Q: The target is an acyl carrier-related protein from a Paenibacillus peptide maturation system, and the binder is a nanobody.

Target sequence: MDLDQVREEINEIVFDVMGMDKNKLKDENYFYEDLLGEAMQFSPRDLLVLFVHIEERLQIQIPEADILNGCFNSLDRIHSTVCRIIQEKRIKELV

Starting nanobody: QVQLQESGGGLVQAGGSLRLSCAASGSTDGILYMGWYRQAPGKQRELLASISDGGNAIYADSVKDRFTISRDNAKNTVYLQINSLKPEDTAVYYCNSLVIVGPNHFERYWGQGTQVTVSS

Co-folded model of the target and the binder:
């Protein structure tokens, strides 16, 4: 998967799992918002469902250390973590 | 802490079937997903299937026509029916659970694994 497509794929997963408005998902003001906060209103269960679907659809495993370091705090943090993991996977394939 | 115990592995001929079981014990409150992974020698561990406490299942594309996951919440047990087995299905099969432990914090627990060997 191209890194340029990662944000769009994550937005599709969020839309599929949560039914969240695609215009909101593209809005930079919501990209940095706390997912559990008033603007986004995800529940802890919603975050776990999202986690499972991200790992399945992108064929990645998110390290526990990234979760502990706030990977699921915002869409921004999810995006940066997923991009890093995909890029690391590509580097290992070239070695 | 959650403990997972797999069973049902073994040696089977190509084209055959096995049913794997995984029982969870310990602090089983809050287990939302249980699932199955496998790892062949020299390969990364790969997701096969996962099922929520509500019965919603997710399958890897490579196995969705041959594998079926099911769950008995009363027994905290997940099952994987694996059909039409091929030699390339030979691997250690691991049970996995996912538990919410905080607002945005999940813990993942693994079993010890059960060997499945498919002979040609």
């Amino acid at each position: 998967m191209d890194l340029d497509q990662v944000r769009e794929e994550i937005n599709e997963i969020v839309f599929d799992v949560m039914g969240m408005d695609k215009n909101k998902l593209k809005d930079e003001n919501y990209f940095y918002e706390d997912l559990l906060g008033e603007a986004m209103q995800f529940s802890p269960r919603d975050l776990l469902v999202l986690f499972v679907h991200i790992e399945e659809r992108l064929q990645i495993q998110i390290p526990e250390a990234d979760i502990l370091n706030g990977c699921f705090n915002s869409l921004d943090r999810i995006h940066s973590t997923v991009c890093r993991i995909i890029q690391e996977k590509r580097i290992k394939e070239l070695v | 802490q959650v403990q997972l115990q797999e069973s049902g592995g073994g040696l089977v001929q190509a084209g055959g079937s096995l049913r794997l079981s995984c029982a969870a014990s310990g602090s089983t409150d809050g287990i939302l997903y249980m699932g199955w992974y496998r790892q062949a020698p020299g390969k990364q561990r790969e997701l096969l299937a996962s099922i929520s406490d509500g019965g919603n299942a997710i399958y890897a594309d490579s196995v969705k026509d041959r594998f079926t996951i099911s769950r008995d919440n009363a027994k905290n047990t997940v099952y994987l029916q694996i059909n039409s087995l091929k030699p390339e299905d030979t691997a250690v099969y691991y049970c996995n659970s996912l538990v919410i432990v905080g607002p945005n914090h999940f813990e993942r627990y693994w079993g010890q694994g059960t060997q499945v060997t498919v002979s040609s």

Where do they meet?

A: On a mostly helical target surface, where hydrophobic Leu47, Leu48, Phe51 and Val52 lie alongside charged Arg45, Glu55 and Glu64. Numbering is sequential along each chain, not by an antibody scheme. All structures and outcomes here are computed predictions, plausible but unconfirmed by measurement.

Q: The first step is Leu32Met in the binder's CDR1, where leucine rests on target Arg45 and Leu48. Is affinity gained or lost?

A: A large gain is predicted, making this the baseline, the best design so far and the one to build on. Methionine touches the same residues, so its flexible chain may simply fit them better.

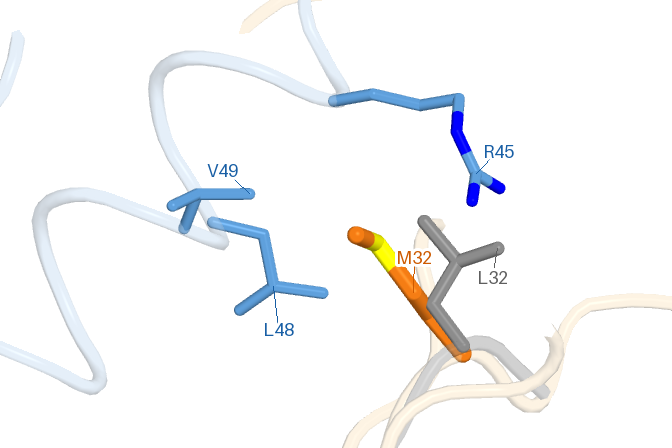
Leu32Met, with the old side chain gray, the new one orange, and target Arg45, Leu48 and Val49 blue. Throughout, dashed lines are the polar contacts of just the one model drawn; some don't hold up in repeat predictions, and the text doesn't count them.

Q: Met32Phe, at that same spot against target Arg45 and Leu48, would impair recognition. True?

A: True, in the prediction, so methionine stays. Phenylalanine keeps both contacts and adds target Val49, but a rigid ring probably sits less comfortably here.

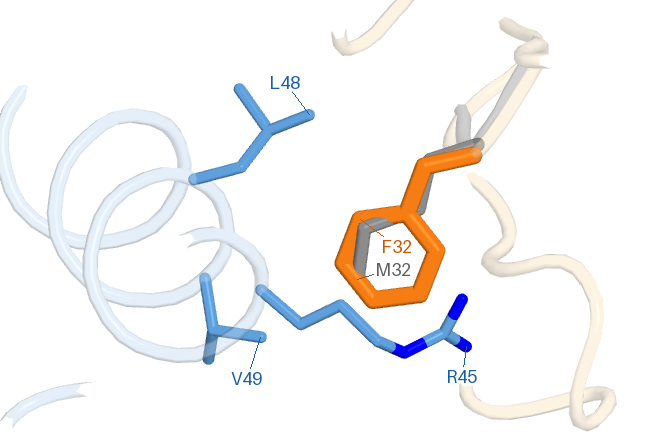
Met32Phe beside target Arg45, Leu48 and Val49.

Q: Next come Ile100Asp, Pro103Leu, Asn104Ser and Glu107His, together in CDR3. Ile100 touches target Pro44, Arg45 and Leu48, while Pro103 only grazes the surface. Asn104 meets target Leu36 and hydrogen-bonds to Asn73, and Glu107 lies near target Glu64. Should these help engagement?

A: No, they should hinder it greatly, and the baseline stands. No reliable bound arrangement emerges. Charging a hydrophobic contact at position 100 could be costly, but no single replacement can be blamed.

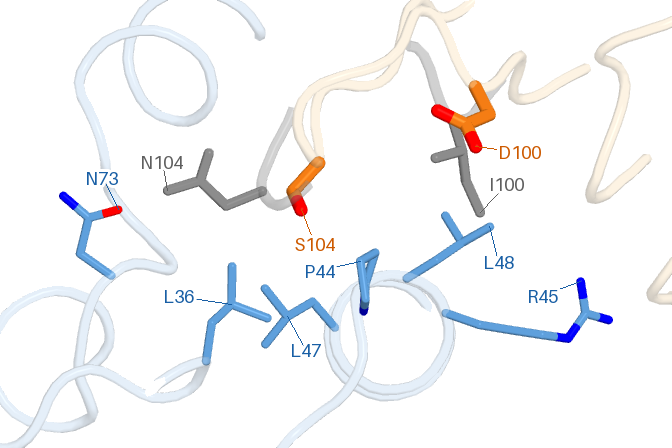
Asn104Ser and Ile100Asp with target Leu36, Pro44, Arg45, Leu48 and Asn73.

Q: CDR3's Phe106 nestles among target Leu47, Leu48, Phe51, Ile67 and Phe72. How would Phe106Tyr change the interaction?

A: It is expected to weaken it sharply, so phenylalanine remains. The binder can no longer be placed with confidence. Burying a hydroxyl in this oily pocket is a plausible cause.

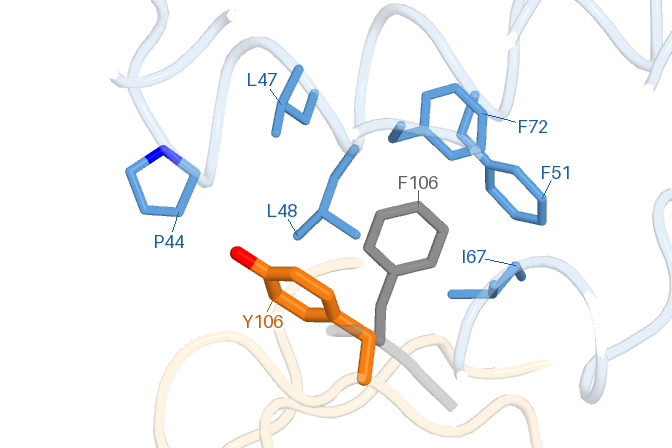
Phe106Tyr among target Leu47, Leu48, Phe51, Ile67 and Phe72.

Q: Characterise Asn104Tyr, replacing the asparagine that touches target Leu36 and bonds to Asn73.

A: Predicted binding improves, and this becomes the baseline. Tyrosine lies against target Asp34, Leu36 and Asn73, and its hydrogen bond goes to Asp34. A broad ring bearing a donor seems to suit these partly polar loops.

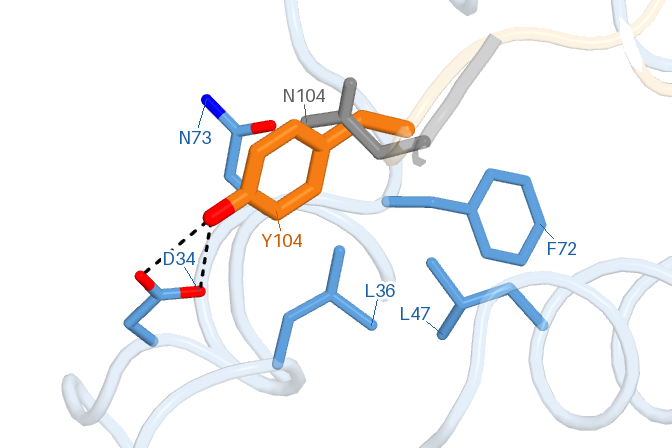
Asn104Tyr near target Asp34, Leu36 and Asn73.

Q: CDR1's Tyr33 leans on target Leu48 and Val52. Does Tyr33Ile gain or lose affinity?

A: It loses a great deal of predicted affinity and is dropped. Isoleucine touches both residues plus target Val49, so the contacts alone don't explain the loss.

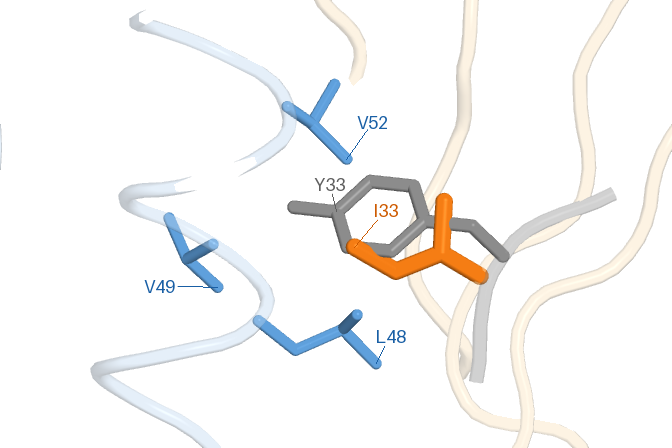
Tyr33Ile beside target Leu48, Val49 and Val52.

Q: CDR3's Arg108 lies against target Phe51 and forms a salt bridge with Glu55. Is it true that Arg108Leu would impair recognition?

A: Yes, modelled recognition suffers badly, and arginine stays. No dependable complex emerges, perhaps because leucine cannot pair with the target's negative charge.

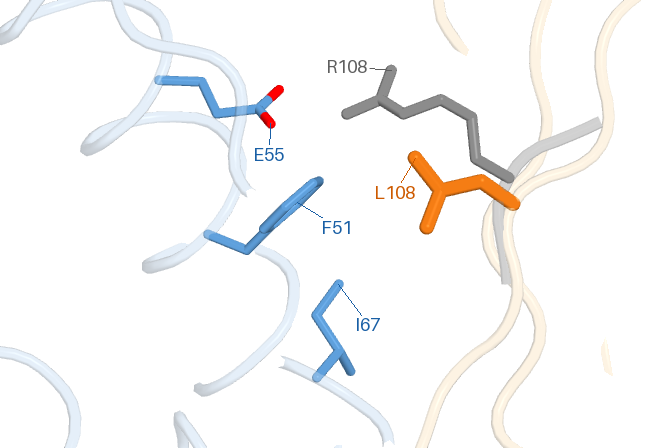
Arg108Leu with target Phe51, Glu55 and Ile67.

Q: Would you expect Tyr104Leu to help, where tyrosine bonds to target Asp34 and covers Leu36 and Asn73?

A: No, it should hinder engagement severely, so the baseline holds. Leucine touches target Leu36 and Phe72 but offers Asp34 no hydrogen bond, which probably matters. Binder Phe106 also loses contact with target Phe72, although binder His105 gains a bond to target Glu64.

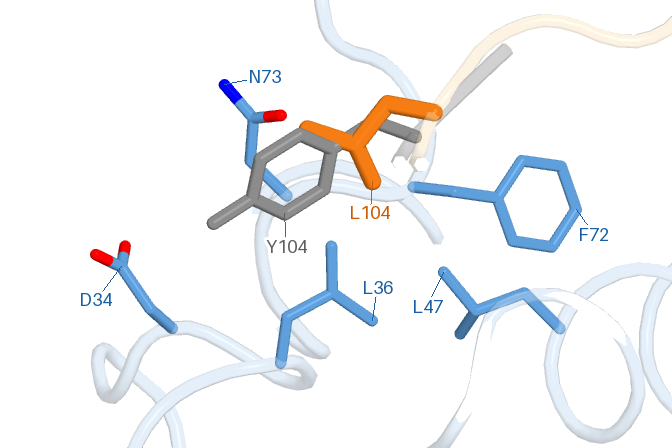
Tyr104Leu near target Asp34, Leu36, Phe72 and Asn73.

Q: Phe106Tyr comes up again, now with Tyr104 in the binder and phenylalanine in the same hydrophobic pocket. How would the interaction change?

A: It is again predicted to be much weaker, and the replacement is discarded. There is still no trustworthy placement, consistent with the pocket disfavoring a hydroxyl.

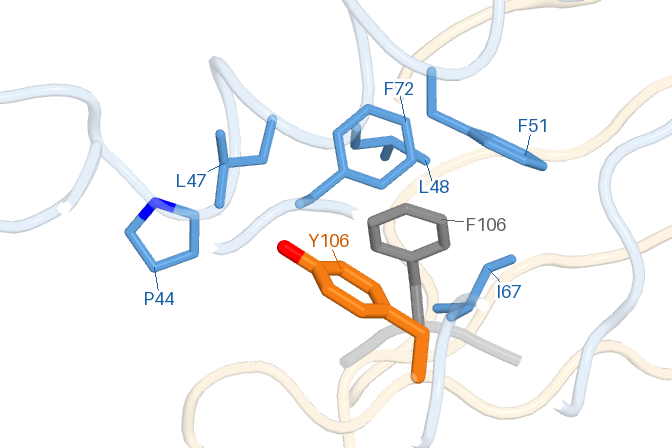
Phe106Tyr with target Leu47, Leu48, Phe51, Ile67 and Phe72.

Q: What is the outcome of Tyr104His, changing the ring that meets target Asp34, Leu36 and Asn73?

A: Computed binding is about unchanged, so tyrosine stays. Histidine bonds to target Asp34 and touches Leu36, Leu47, Phe72 and Asn73. Either hydrogen-bonding ring apparently serves.

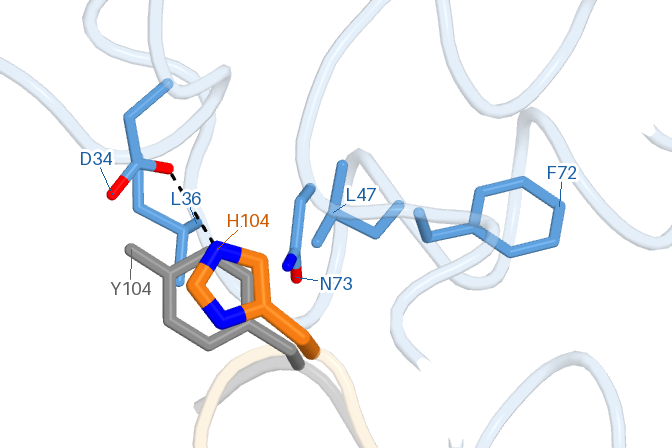
Tyr104His among target Asp34, Leu36, Leu47, Phe72 and Asn73.

Q: CDR3's Leu98 sits on target Leu48 and Phe51. Does affinity rise or fall with Leu98Trp?

A: Predicted affinity falls steeply, and leucine is retained. Tryptophan keeps both contacts, but binder Arg108 leaves target Phe51, and the binder's framework Arg45 loses a backbone hydrogen bond to target Gln61. The bulk may push the partners out of alignment.

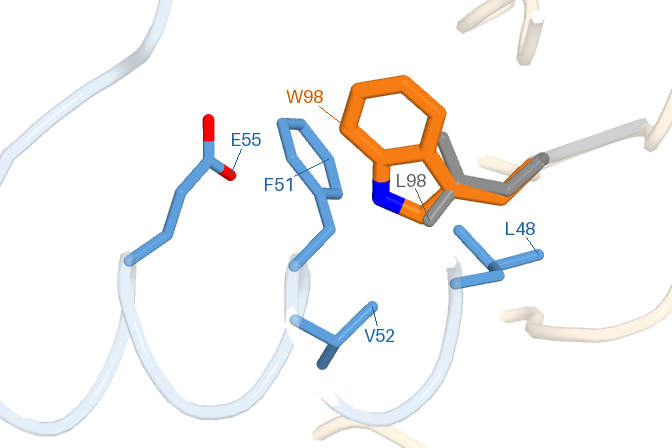
Leu98Trp beside target Leu48, Phe51, Val52 and Glu55.

Q: Phe106Trp, in the pocket of target Leu47, Leu48, Phe51, Ile67 and Phe72, would impair recognition. True?

A: Not true; predicted recognition improves, giving a new baseline. Tryptophan meets the same residues and probably fills the pocket more fully. Binder Tyr104 now reaches target Leu47 and binder His105 bonds to target Glu64, while binder Ile100 loses target Pro44.

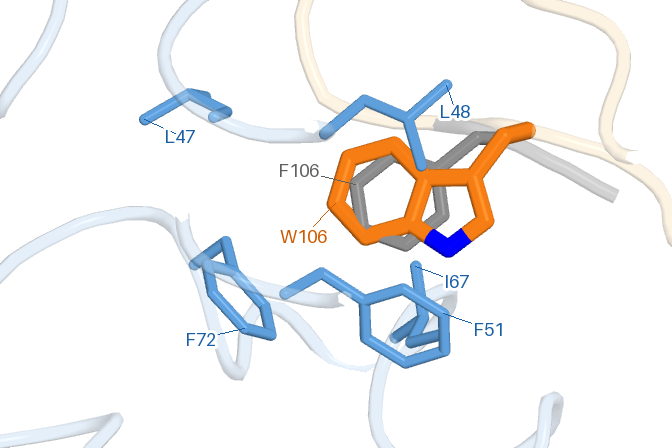
Phe106Trp among target Leu47, Leu48, Phe51, Ile67 and Phe72.

Q: The next step combines Asp29Ser, Gly55Leu, His105Ser and Glu107Leu. Asp29 in CDR1 and Gly55 in CDR2 make no lasting contact. His105 bonds to target Glu64 and touches Leu68, and Glu107 sits near that same glutamate. Should this help engagement?

A: Yes, it should, and all four enter the baseline. Leu107 rests on target Glu64 and Leu68, Ser105 only brushes target Ile67 and Leu68, and the other two still make no stable contact. Binder Tyr104 loses target Leu47. Relief of repulsion between the glutamates is a likely contributor, though this step doesn't isolate it.

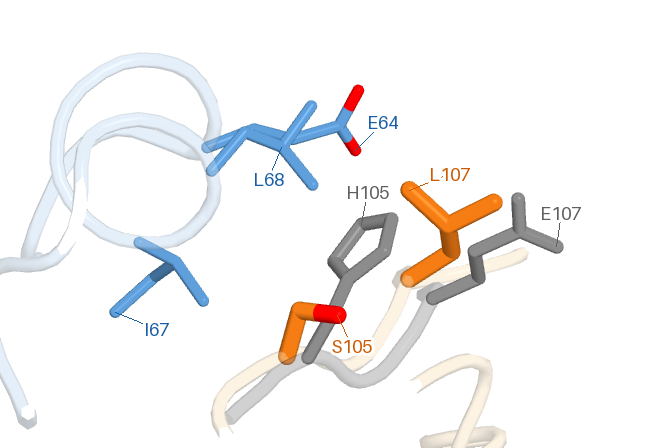
His105Ser and Glu107Leu with target Glu64, Ile67 and Leu68.

Q: Binder Tyr104 still bonds to target Asp34 and touches Leu36 and Asn73. How would Tyr104Phe change the interaction?

A: It is expected to weaken it, so tyrosine remains. Phenylalanine contacts target Leu36, Leu47, Phe72 and Asn73 but not Asp34. Only the hydroxyl is removed, which suggests that its hydrogen bond is useful.

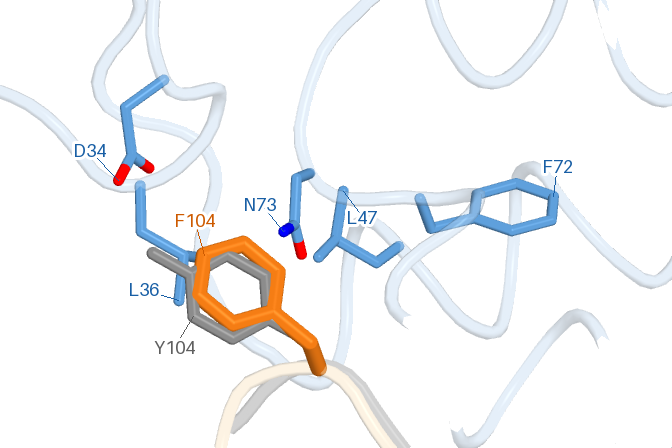
Tyr104Phe near target Asp34, Leu36, Leu47, Phe72 and Asn73.

Q: Characterise Tyr33Gly, Ile58Leu, Leu107Ile and Arg108Ala together. Tyr33 covers target Leu48, Val49 and Val52, and CDR2's Ile58 meets target Val52, His53 and Glu56. Leu107 touches target Glu64 and Leu68, and Arg108 pairs with target Glu55.

A: Predicted binding is heavily impaired, and the baseline stands. Gly33 has no stable contact, Leu58 loses target Glu56, and Ile107 keeps both partners. Ala108 trades the salt bridge for a backbone hydrogen bond to target Glu64, and binder Ile100 leaves target Arg45. Losing the ring and the charge may dominate, but the effects can't be separated.

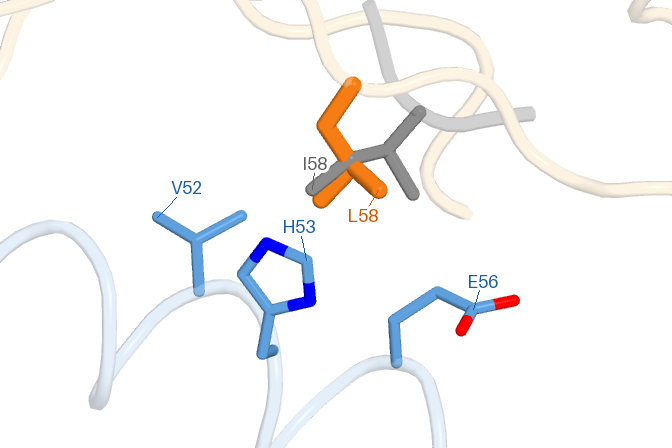
Ile58Leu beside target Val52, His53 and Glu56.

Q: Now take Tyr33Trp, Asp53Glu, Leu98Val and Leu107Phe. Tyr33 and Leu107 start with those same contacts, CDR2's Asp53 forms a salt bridge with target Arg45, and Leu98 touches target Leu48 and Phe51. Is affinity gained or lost?

A: A loss is predicted, so none is kept. Glu53 and Phe107 preserve their contacts, but Trp33 loses target Leu48, which Val98 only skims while giving up target Phe51. Binder Ile100 again leaves target Arg45. Thinner hydrophobic packing may explain the combined result.

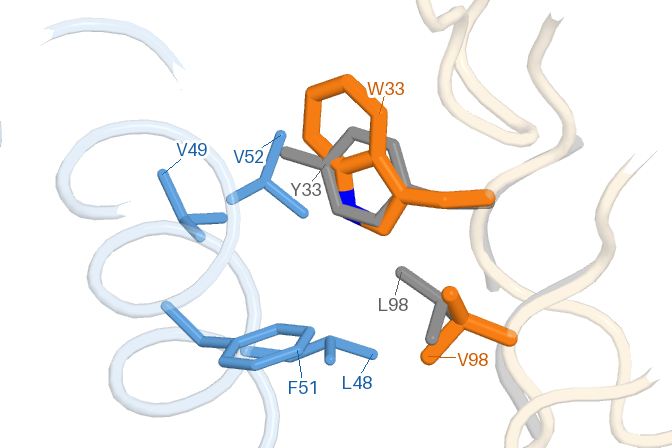
Tyr33Trp and Leu98Val with target Leu48, Val49, Phe51 and Val52.

Q: Consider Gly102Ala, Tyr104Leu, Ser105Trp and Leu107Val in CDR3. Gly102 grazes target Pro44, and Ser105 grazes target Ile67 and Leu68. Tyr104 meets target Asp34, Leu36 and Asn73, and Leu107 meets target Glu64 and Leu68. Would recognition be impaired?

A: Yes, modelled recognition worsens, leaving the baseline as it is. Trp105 bonds to target Glu64 and rests on Leu68, but Ala102 makes no lasting contact and Val107 scarcely reaches target Glu64. Leu104 touches target Leu36 and Phe72 without the Asp34 bond. Together, the losses seem to outweigh the gains.

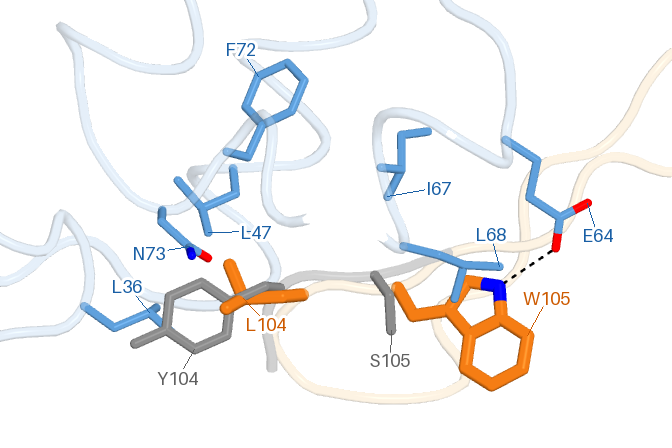
Tyr104Leu and Ser105Trp with target Leu36, Glu64, Leu68 and Phe72.

Q: Which design is best overall?

A: The one carrying Asp29Ser, Leu32Met, Gly55Leu, Asn104Tyr, His105Ser, Phe106Trp and Glu107Leu. It is predicted to bind far better than the starting nanobody, with a confidently modelled interface.

Final sequence: QVQLQESGGGLVQAGGSLRLSCAASGSTSGIMYMGWYRQAPGKQRELLASISDGLNAIYADSVKDRFTISRDNAKNTVYLQINSLKPEDTAVYYCNSLVIVGPYSWLRYWGQGTQVTVSS

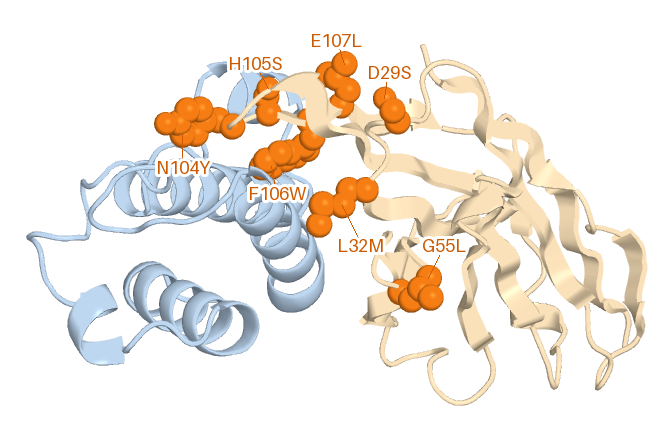
The final complex, with the target pale blue, the binder pale orange, and side chains that differ from the start as orange spheres.

Q: What does this target want from a binder?

A: The predictions favor closely fitted hydrophobic side chains around target Leu48 and Phe51. On the binder, that means flexible Met32, aromatic Tyr33, medium-sized Leu98 and Ile100, and large Trp106 in the pocket. Position 104 does best with a ring that can hydrogen-bond to target Asp34, either tyrosine or histidine.

The favored design also keeps salt bridges from binder Asp53 to target Arg45 and from binder Arg108 to target Glu55. Binder Ile58 and framework Leu47 rest against target Glu56. Uncharged Leu107 lies beside target Glu64, though its support comes only from a combined step.

On the binder, the predictions argue against tyrosine at 106, tryptophan at 98, phenylalanine at 32, isoleucine at 33, a purely nonpolar side chain at 104, and removing the charge at 108.